Researcher: The surface this nanobody covers is mostly strands, with a few loop residues, on an F-box protein from Trifolium (clover), possibly just one domain of it.

The target sequence is MKMVETHSTNLSWEILILIAHYLDPKTLAIASCVSKSWLHSMSSDLLWKPILTTHFPSLSSLPSNVSYCRLFALGHGAAMRRRQTPSKPTLSLGDLIFAVSITSNRDSKTIGGSSWSVDTLQEDPPGVFRFCVGFDCDSVAVKNEDFEEVVKVTWNVVVKGWRGVFTLMDCVGKMGFVAGGEEWFSQELPAPGCCSKVVASSVVADMRVGMCSCNESDDGGGKVRVGKISVGILNVDDWRYVGIEDGLRYLQHFLLT

The starting nanobody is QVQLVESGGGLVQPGGSLRLSCAASGFTRRFYFMGWFRQDPGKEREFVAALMYNSDVKAYADSVKGRFTISRDNAKNTLYLQMNNPKPEDTAVYYCARTTDDGNARYAGGYDYWGQGTQVTVSS

This is the structural model for those sequences.
Amino acid sequence: MKMVETHSTNLSWEILILIAHYLDPKTLAIASCVSKSWLHSMSSDLLWKPILTTHFPSLSSLPSNVSYCRLFALGHGAAMRRRQTPSKPTLSLGDLIFAVSITSNRDSKTIGGSSWSVDTLQEDPPGVFRFCVGFDCDSVAVKNEDFEEVVKVTWNVVVKGWRGVFTLMDCVGKMGFVAGGEEWFSQELPAPGCCSKVVASSVVADMRVGMCSCNESDDGGGKVRVGKISVGILNVDDWRYVGIEDGLRYLQHFLLT
Amino acid sequence: QVQLVESGGGLVQPGGSLRLSCAASGFTRRFYFMGWFRQDPGKEREFVAALMYNSDVKAYADSVKGRFTISRDNAKNTLYLQMNNPKPEDTAVYYCARTTDDGNARYAGGYDYWGQGTQVTVSS
Repeated sequence: MKMVETHSTNLSWEILILIAHYLDPKTLAIASCVSKSWLHSMSSDLLWKPILTTHFPSLSSLPSNVSYCRLFALGHGAAMRRRQTPSKPTLSLGDLIFAVSITSNRDSKTIGGSSWSVDTLQEDPPGVFRFCVGFDCDSVAVKNEDFEEVVKVTWNVVVKGWRGVFTLMDCVGKMGFVAGGEEWFSQELPAPGCCSKVVASSVVADMRVGMCSCNESDDGGGKVRVGKISVGILNVDDWRYVGIEDGLRYLQHFLLT
Repeated sequence: QVQLVESGGGLVQPGGSLRLSCAASGFTRRFYFMGWFRQDPGKEREFVAALMYNSDVKAYADSVKGRFTISRDNAKNTLYLQMNNPKPEDTAVYYCARTTDDGNARYAGGYDYWGQGTQVTVSS
């Protein structure tokens, strides 16, 4: 009745589960009941090298600072994920708040900023992770001078009630103040280890900032303000915005632990 | 008087390196994209690499990923292409391109301004 597998350490228990997945239950039960040395031996490179070579021959020839058992587990996990249809994400747009801020880098004055519940935003176009957000006429007016300003642009995603936060954009760029003008900001996003191919290592945060005339534009020769902002996750390999579900799968890697 | 001037082309051996430069002058509006394209005689221009103005984002053709690096020096208004480990199939005329419009950085038709090109020849 000494069942090491029932009271195994965290590492031994994980290894035992992996082995049980690929061995018949009788062999596993017999090996696990023999002794602590047998449990240790089930992780042995002597045992796992022929198993790995049979199932993942390309991994078996790599210079190894990792056990063959672990290489098998990695190969099997990747193969299982490759065969699975992506599941629906656990996040929804209704769980998220976007927070956008544009500030002068020189004096830290706010040029534009707001936050929105993401489920209130219009997808543009429908079905992709790209959203148009508008400022009303009460947005902060900026100088009407004909010059560029260095700005800090941030875009954070916040999970309602859970205090999860992920920064999609935190960059410094230049912004002109011309009515009808548009500024484009982009930032590389970190690659998650196990997303679909659509959100691989080539995704960027994408923001466009539209400038429009203030209704008080005759004040001092025409003021401009931030009128519209669009935000999205863009794949630069095919130059398409990711789908809503892929965007949510991407974000949950960083927002949900 | 807007102008893009490429330089740094020439003959290079396989496994060597070469750095192309593109000096931009006369522009009053900043670019959204600047990029490098290349053309074999009798063929269409092929995308090589591009970068955006307000961004650390860079895009590369699959054929040059890991070997070529695009960069720029904002103070000198100069775009670079570092060509490491060039191969004979990289032999082409290389063009610098610039646009003030958004769109697809990989599409040659989306660029408004072009340099005259610089020849790169990879021997053997």

What holds them together?

Modeller: All structures and outcomes here are computed, with effects judged by comparing predicted interfaces, and none is measured. Numbering runs sequentially along each chain, without an antibody scheme. The binder's CDR1 lies against target Trp184 and pairs Arg30 with target Glu148 and Glu183. CDR2 runs along the target from Phe185 to Glu188, and CDR3 gathers around target Trp239. This design is the first baseline.

Researcher: What does Y32V/V57M do?

Modeller: Predicted binding is reduced. In the baseline, binder Tyr32 in CDR1 rests on target Trp184, and Val57 in CDR2 fits against target Ser186, Gln187, Glu188 and Val204. The mutant has no reliable placement, so neither the smaller residue at 32 nor the longer one at 57 can be singled out. The baseline stays.

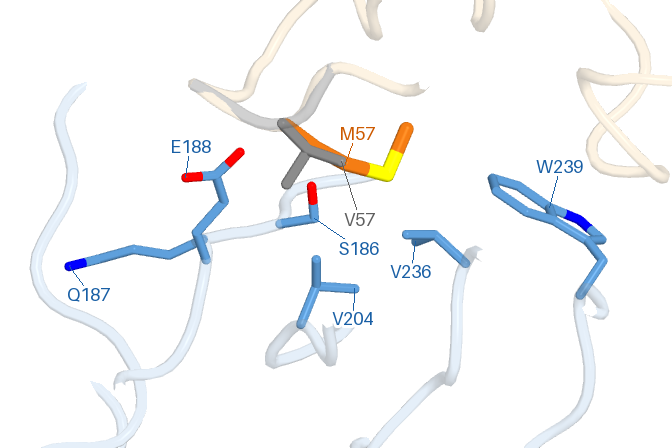
V57M near target Ser186, Gln187, Glu188 and Val204, with the old side chain gray, the new one orange and target residues blue. Dashes in these pictures mark polar contacts in a single prediction; some don't hold up in repeat predictions, and the text doesn't count them.

Researcher: And Y32K?

Modeller: It gives a large predicted gain. Lysine keeps the contact with target Trp184. Elsewhere, binder Asp102 gains a salt bridge to target Arg130, while binder Ser55 loses its hydrogen bond to the target's Ser186 backbone. A flexible, positive side chain plausibly suits a tryptophan that follows Glu182 and Glu183, although lysine makes no salt bridge itself. Y32K enters the baseline.

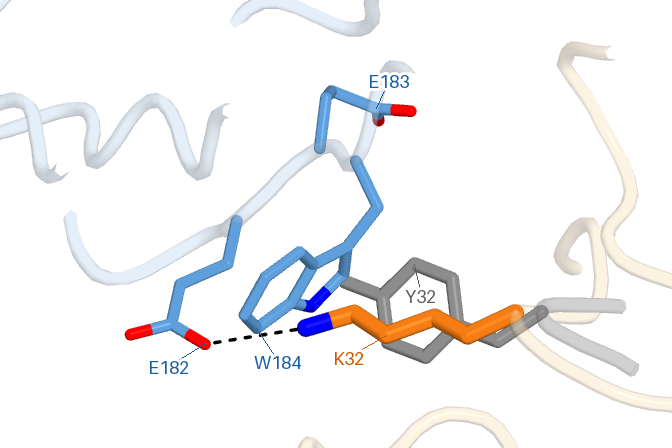
Y32K beside target Glu182, Glu183 and Trp184.

Researcher: How does R30K/D56Y fare?

Modeller: Computed binding goes down. Binder Lys30 keeps arginine's salt bridges to target Glu148 and Glu183, but no longer lies against Lys174. In CDR2, Asp56 only grazes target Glu188, and tyrosine brushes a wider patch without settling on it. The contacts don't clearly explain the loss, and neither substitution is kept.

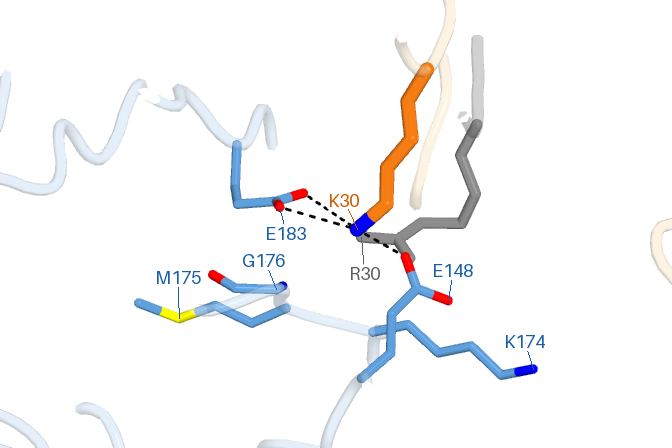
R30K among target Glu148, Lys174 and Glu183.

Researcher: What about D56W/A59L?

Modeller: That is predicted to be strongly deleterious. Both binder residues sit at the margin in CDR2, Asp56 near target Glu188 and Ala59 near Val236 and Trp239. With both enlarged, no dependable complex emerges. Crowding is possible, but there are no new contacts to check that against. The baseline is unchanged.

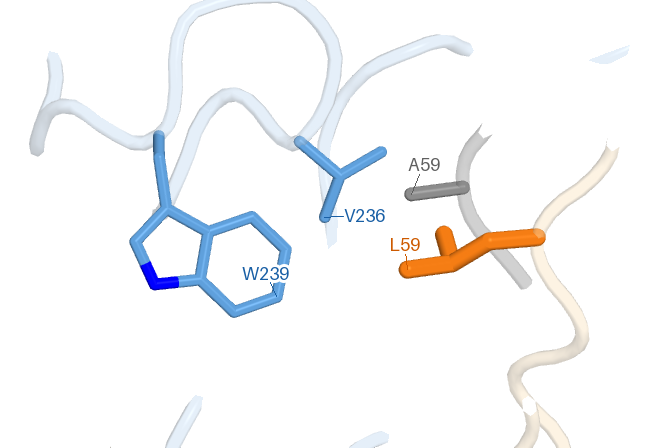
A59L near target Val236 and Trp239.

Researcher: What happens with R29H/K32I?

Modeller: Predicted binding is sharply reduced, so the pair is dropped. Binder Arg29 in CDR1 skims target Gly181, whereas histidine holds no consistent contact. Ile32 still meets target Trp184, but binder Asn54 loses its hydrogen bond to that residue's backbone. Binder Asp102 also loses target Arg130 and sits near the like-charged Glu182. Removing two positive charges beside an acidic stretch may be the cost.

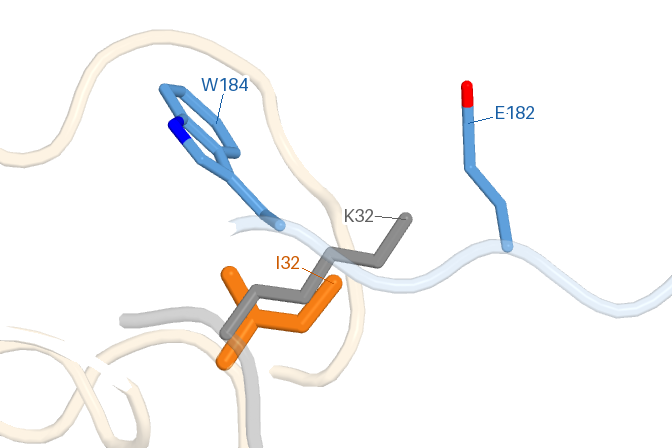
K32I beside target Glu182 and Trp184.

Researcher: And F33L/D56Y?

Modeller: This is a predicted loss, and the baseline stands. Binder Phe33 in CDR1 lies against target Trp239. Leucine gives that up and only brushes Trp184, while Tyr56 finds no stable partner. Binder Lys32 trades its packing on target Trp184 for a hydrogen bond to the Glu182 backbone, and the bridge to target Arg130 goes. The aromatic ring may matter, but D56Y appears in an earlier loss too.

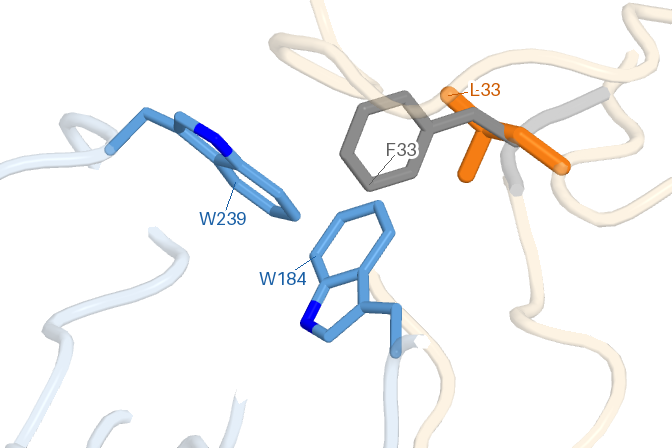
F33L with target Trp184 and Trp239.

Researcher: What comes of R29E/V57K?

Modeller: Computed binding falls steeply, and neither substitution is retained. The mutant cannot be placed with confidence, so any reason is an inference. Glutamate at binder position 29 reverses a charge near the target's acidic stretch. Lysine at 57 puts a long, charged chain where valine fits against target Ser186, Gln187 and Val204.

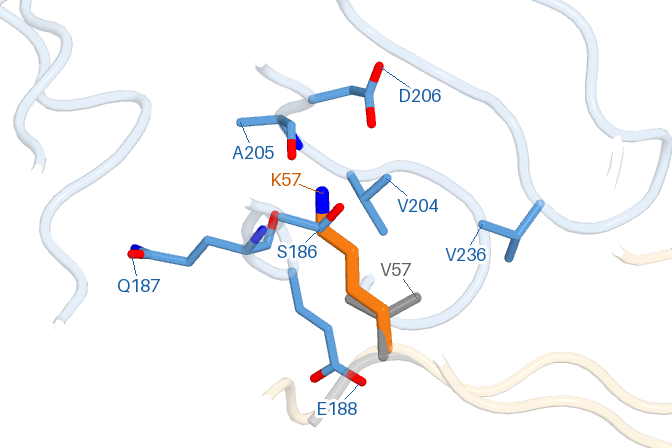
V57K laid onto the baseline's pose, near target Ser186, Gln187, Glu188 and Val204.

Researcher: How about K32R/R106E?

Modeller: Predicted binding is improved. Binder Arg32 stays on target Trp184 and adds a hydrogen bond to Ser186 and a salt bridge to Asp206. Its broad guanidinium group can serve several partners at once. In CDR3, Arg106 lies along target Asp237 to Trp239 and bonds to the backbone of Val236 and Asp237. Glutamate gives up those bonds, but packs against Trp239 and hydrogen-bonds to it. Binder Asn54 and Ser55 also regain bonds to the target's Ser186 backbone. The credit can't be divided, and both substitutions join the baseline.

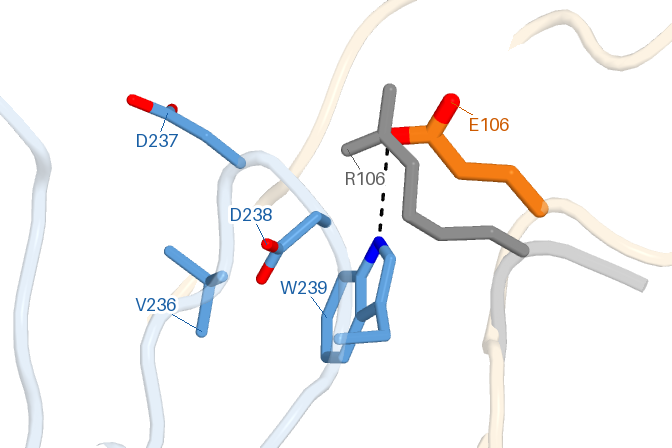
R106E beside target Val236, Asp237, Asp238 and Trp239.

Researcher: What does R32F/Y53F do?

Modeller: It brings a large predicted loss. Binder Phe32 contacts target Trp184 and Arg208, but cannot supply arginine's bonds to Ser186 and Asp206. The bridge from binder Asp102 to target Arg130 disappears as well. Position 53 in CDR2 touches target Lys174, Glu183 and Trp184 only lightly with either ring, so position 32 seems the likelier cause. The baseline keeps Arg32 and Tyr53.

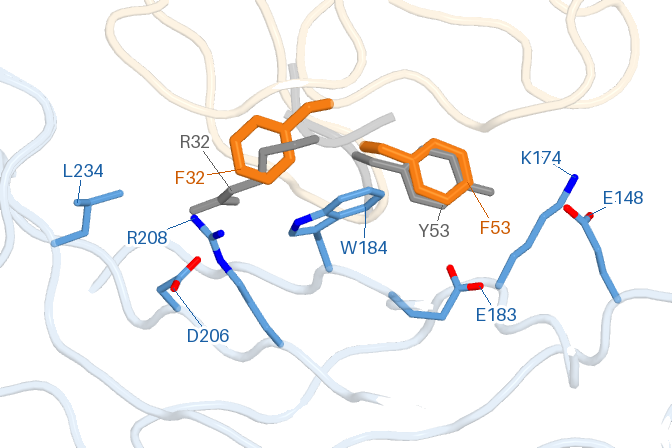
R32F/Y53F among target Lys174, Glu183, Trp184, Asp206 and Arg208.

Researcher: And S55N/V57P?

Modeller: The pair is predicted to be highly deleterious and is set aside. Binder Asn55 leaves serine's partner, target Ser186, for Cys171 and Gln187. Pro57 touches more of the target than valine does, yet binder Asn54 loses its contact with target Gly173 and its backbone pairing with Ser186. Proline restricts the backbone, so it may distort CDR2, though the shift at 55 could also be responsible.

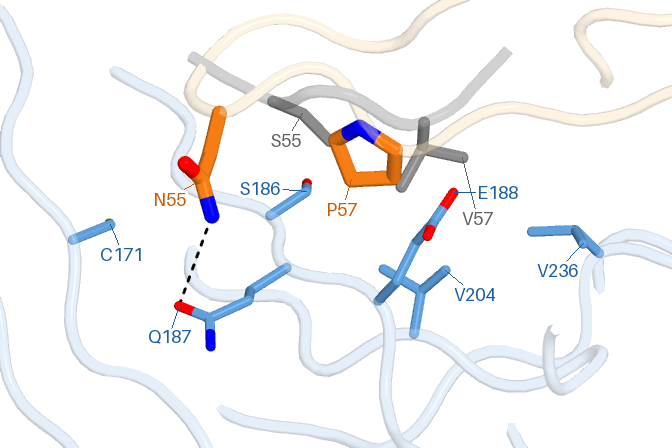
S55N/V57P near target Cys171, Ser186, Gln187, Glu188 and Val204.

Researcher: What about R32K/N54L?

Modeller: Predicted binding is greatly reduced, with no trustworthy pose, and the baseline holds. Binder Asn54 nestles against target Gly173 and Phe185 and hydrogen-bonds to the backbone of Lys174 and Trp184. Leucine is similar in size, but its side chain cannot make such bonds. Lysine at 32 is compatible with a well-defined complex in an earlier baseline, which casts suspicion on N54L, although losing arginine's bonds may contribute.

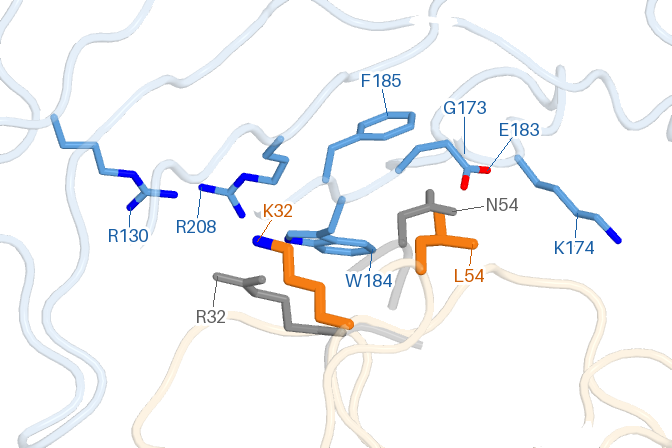
R32K/N54L laid onto the baseline's pose, near target Gly173, Lys174, Trp184 and Phe185.

Researcher: What does R29I do alone?

Modeller: Computed binding drops a long way, and the mutant finds no convincing placement. Binder Arg29 merely skims target Gly181 and Glu182, so its contacts don't explain the effect. Its charge may complement that acidic region, or it may support the shape of CDR1. Either would fit the losses in mutants carrying histidine or glutamate there. Arg29 stays.

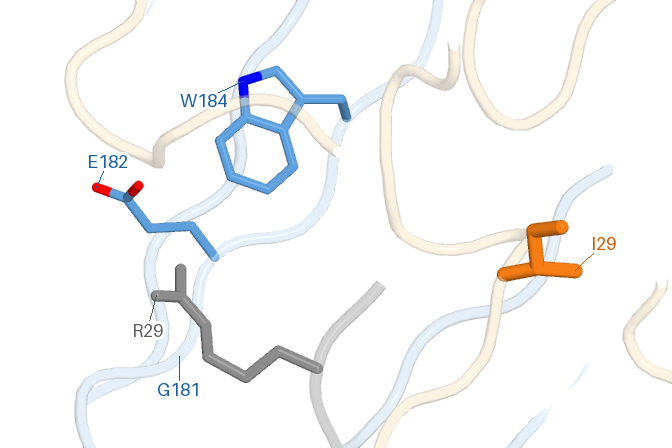
R29I laid onto the baseline's pose, near target Gly181, Glu182 and Trp184.

Researcher: How does Y53A/V57I compare?

Modeller: It is predicted to be beneficial. Binder Tyr53 has only glancing contacts, and alanine likewise just brushes target Trp184, Phe185 and Ser186. Where Val57 rests on target Val204, isoleucine also reaches Ser186, Gln187 and Glu188. Binder Arg30 now lies against target Glu183, and Asp102 against Trp184, although Ser55 loses its backbone bond. Shedding a loosely used ring while extending a branched side chain may let the loops settle, but neither effect is isolated. Both go into the baseline.

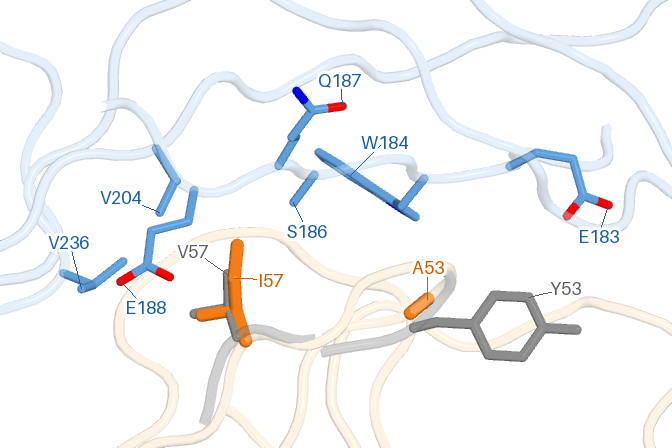
Y53A/V57I along target Trp184, Ser186, Gln187, Glu188 and Val204.

Researcher: And S55T/N104R?

Modeller: The result is a large predicted loss. Binder Thr55 sits on target Ser186 as serine does. In CDR3, Asn104 hydrogen-bonds to target Trp239. Arginine keeps the packing but loses the bond, and brings a positive charge close to target Arg240, where repulsion is plausible. Binder Asn54, Ile57 and Glu106 also lose some packing. Neither substitution is adopted.

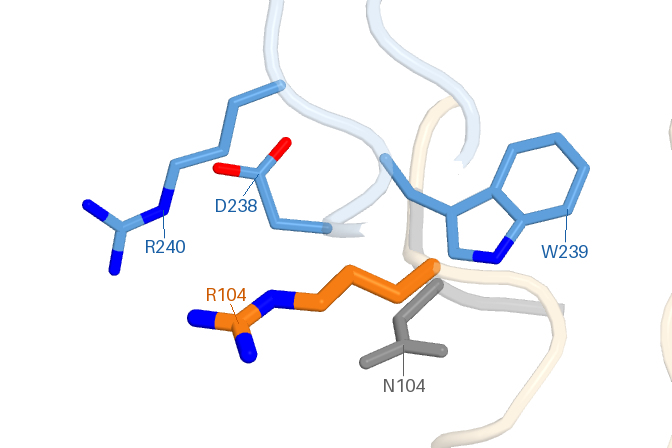
N104R beside target Asp238, Trp239 and Arg240.

Researcher: What about S55T/G103P?

Modeller: Predicted binding is reduced. Binder Thr55 bonds to the target's Ser186 backbone here. Gly103 only grazes target Trp239, and proline adds just faint contacts with Leu234 and Tyr241. Next door, binder Asp102 loses both target Arg130 and Trp184, suggesting that a stiffer CDR3 displaces it. Threonine is never tested alone, so it may share the blame. The baseline stays.

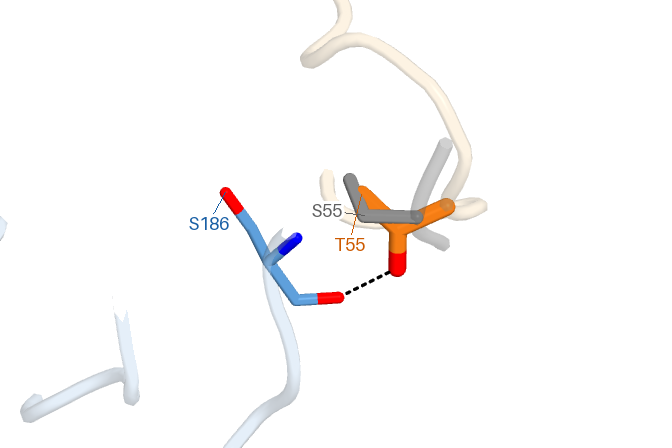
S55T beside target Ser186.

Researcher: Which design comes out best overall?

Modeller: The one carrying Y32R/Y53A/V57I/R106E. Its predicted binding is greatly improved over the start, and its interface is modelled with confidence.

Its sequence is QVQLVESGGGLVQPGGSLRLSCAASGFTRRFRFMGWFRQDPGKEREFVAALMANSDIKAYADSVKGRFTISRDNAKNTLYLQMNNPKPEDTAVYYCARTTDDGNAEYAGGYDYWGQGTQVTVSS

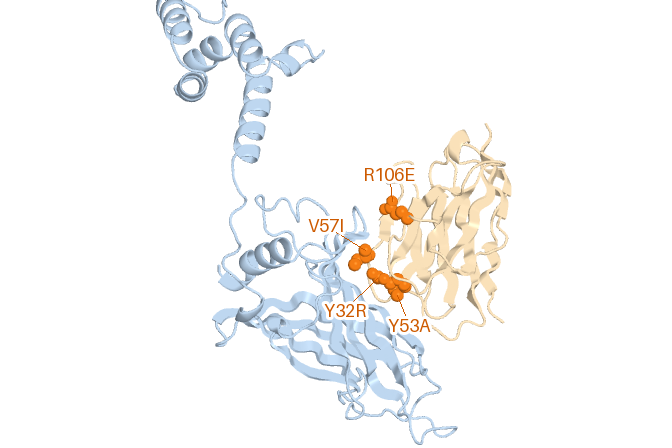
The final complex, with the target pale blue, the binder pale orange and the side chains that differ from the start as orange spheres.

Researcher: So what does this target want from a binder?

Modeller: The predictions favor an interface built around target Trp184 and Trp239. At binder position 32 they favor a long, positive side chain, with arginine lying on Trp184 while reaching Ser186 and Asp206. Around target Trp239, the best design places Phe33, Met52, Ala59 and Ala105, with hydrogen bonds from Asn104 and Glu106.

In CDR2, they favor Asn54 bonding to the target backbone, serine at 55 and a branched hydrophobic residue at 57 against target Val204, while position 53 can be small. They also favor matched charges, with binder Arg30 at target Glu148 and Glu183, and binder Asp102 at target Arg130. Binder Arg29 is worth keeping despite its slight contact.

The choices to avoid, though mostly seen in paired substitutions, are hydrophobic replacements at 32 or 54, large aromatics at 56, proline at 57 or 103, and a positive charge at 104 beside target Arg240.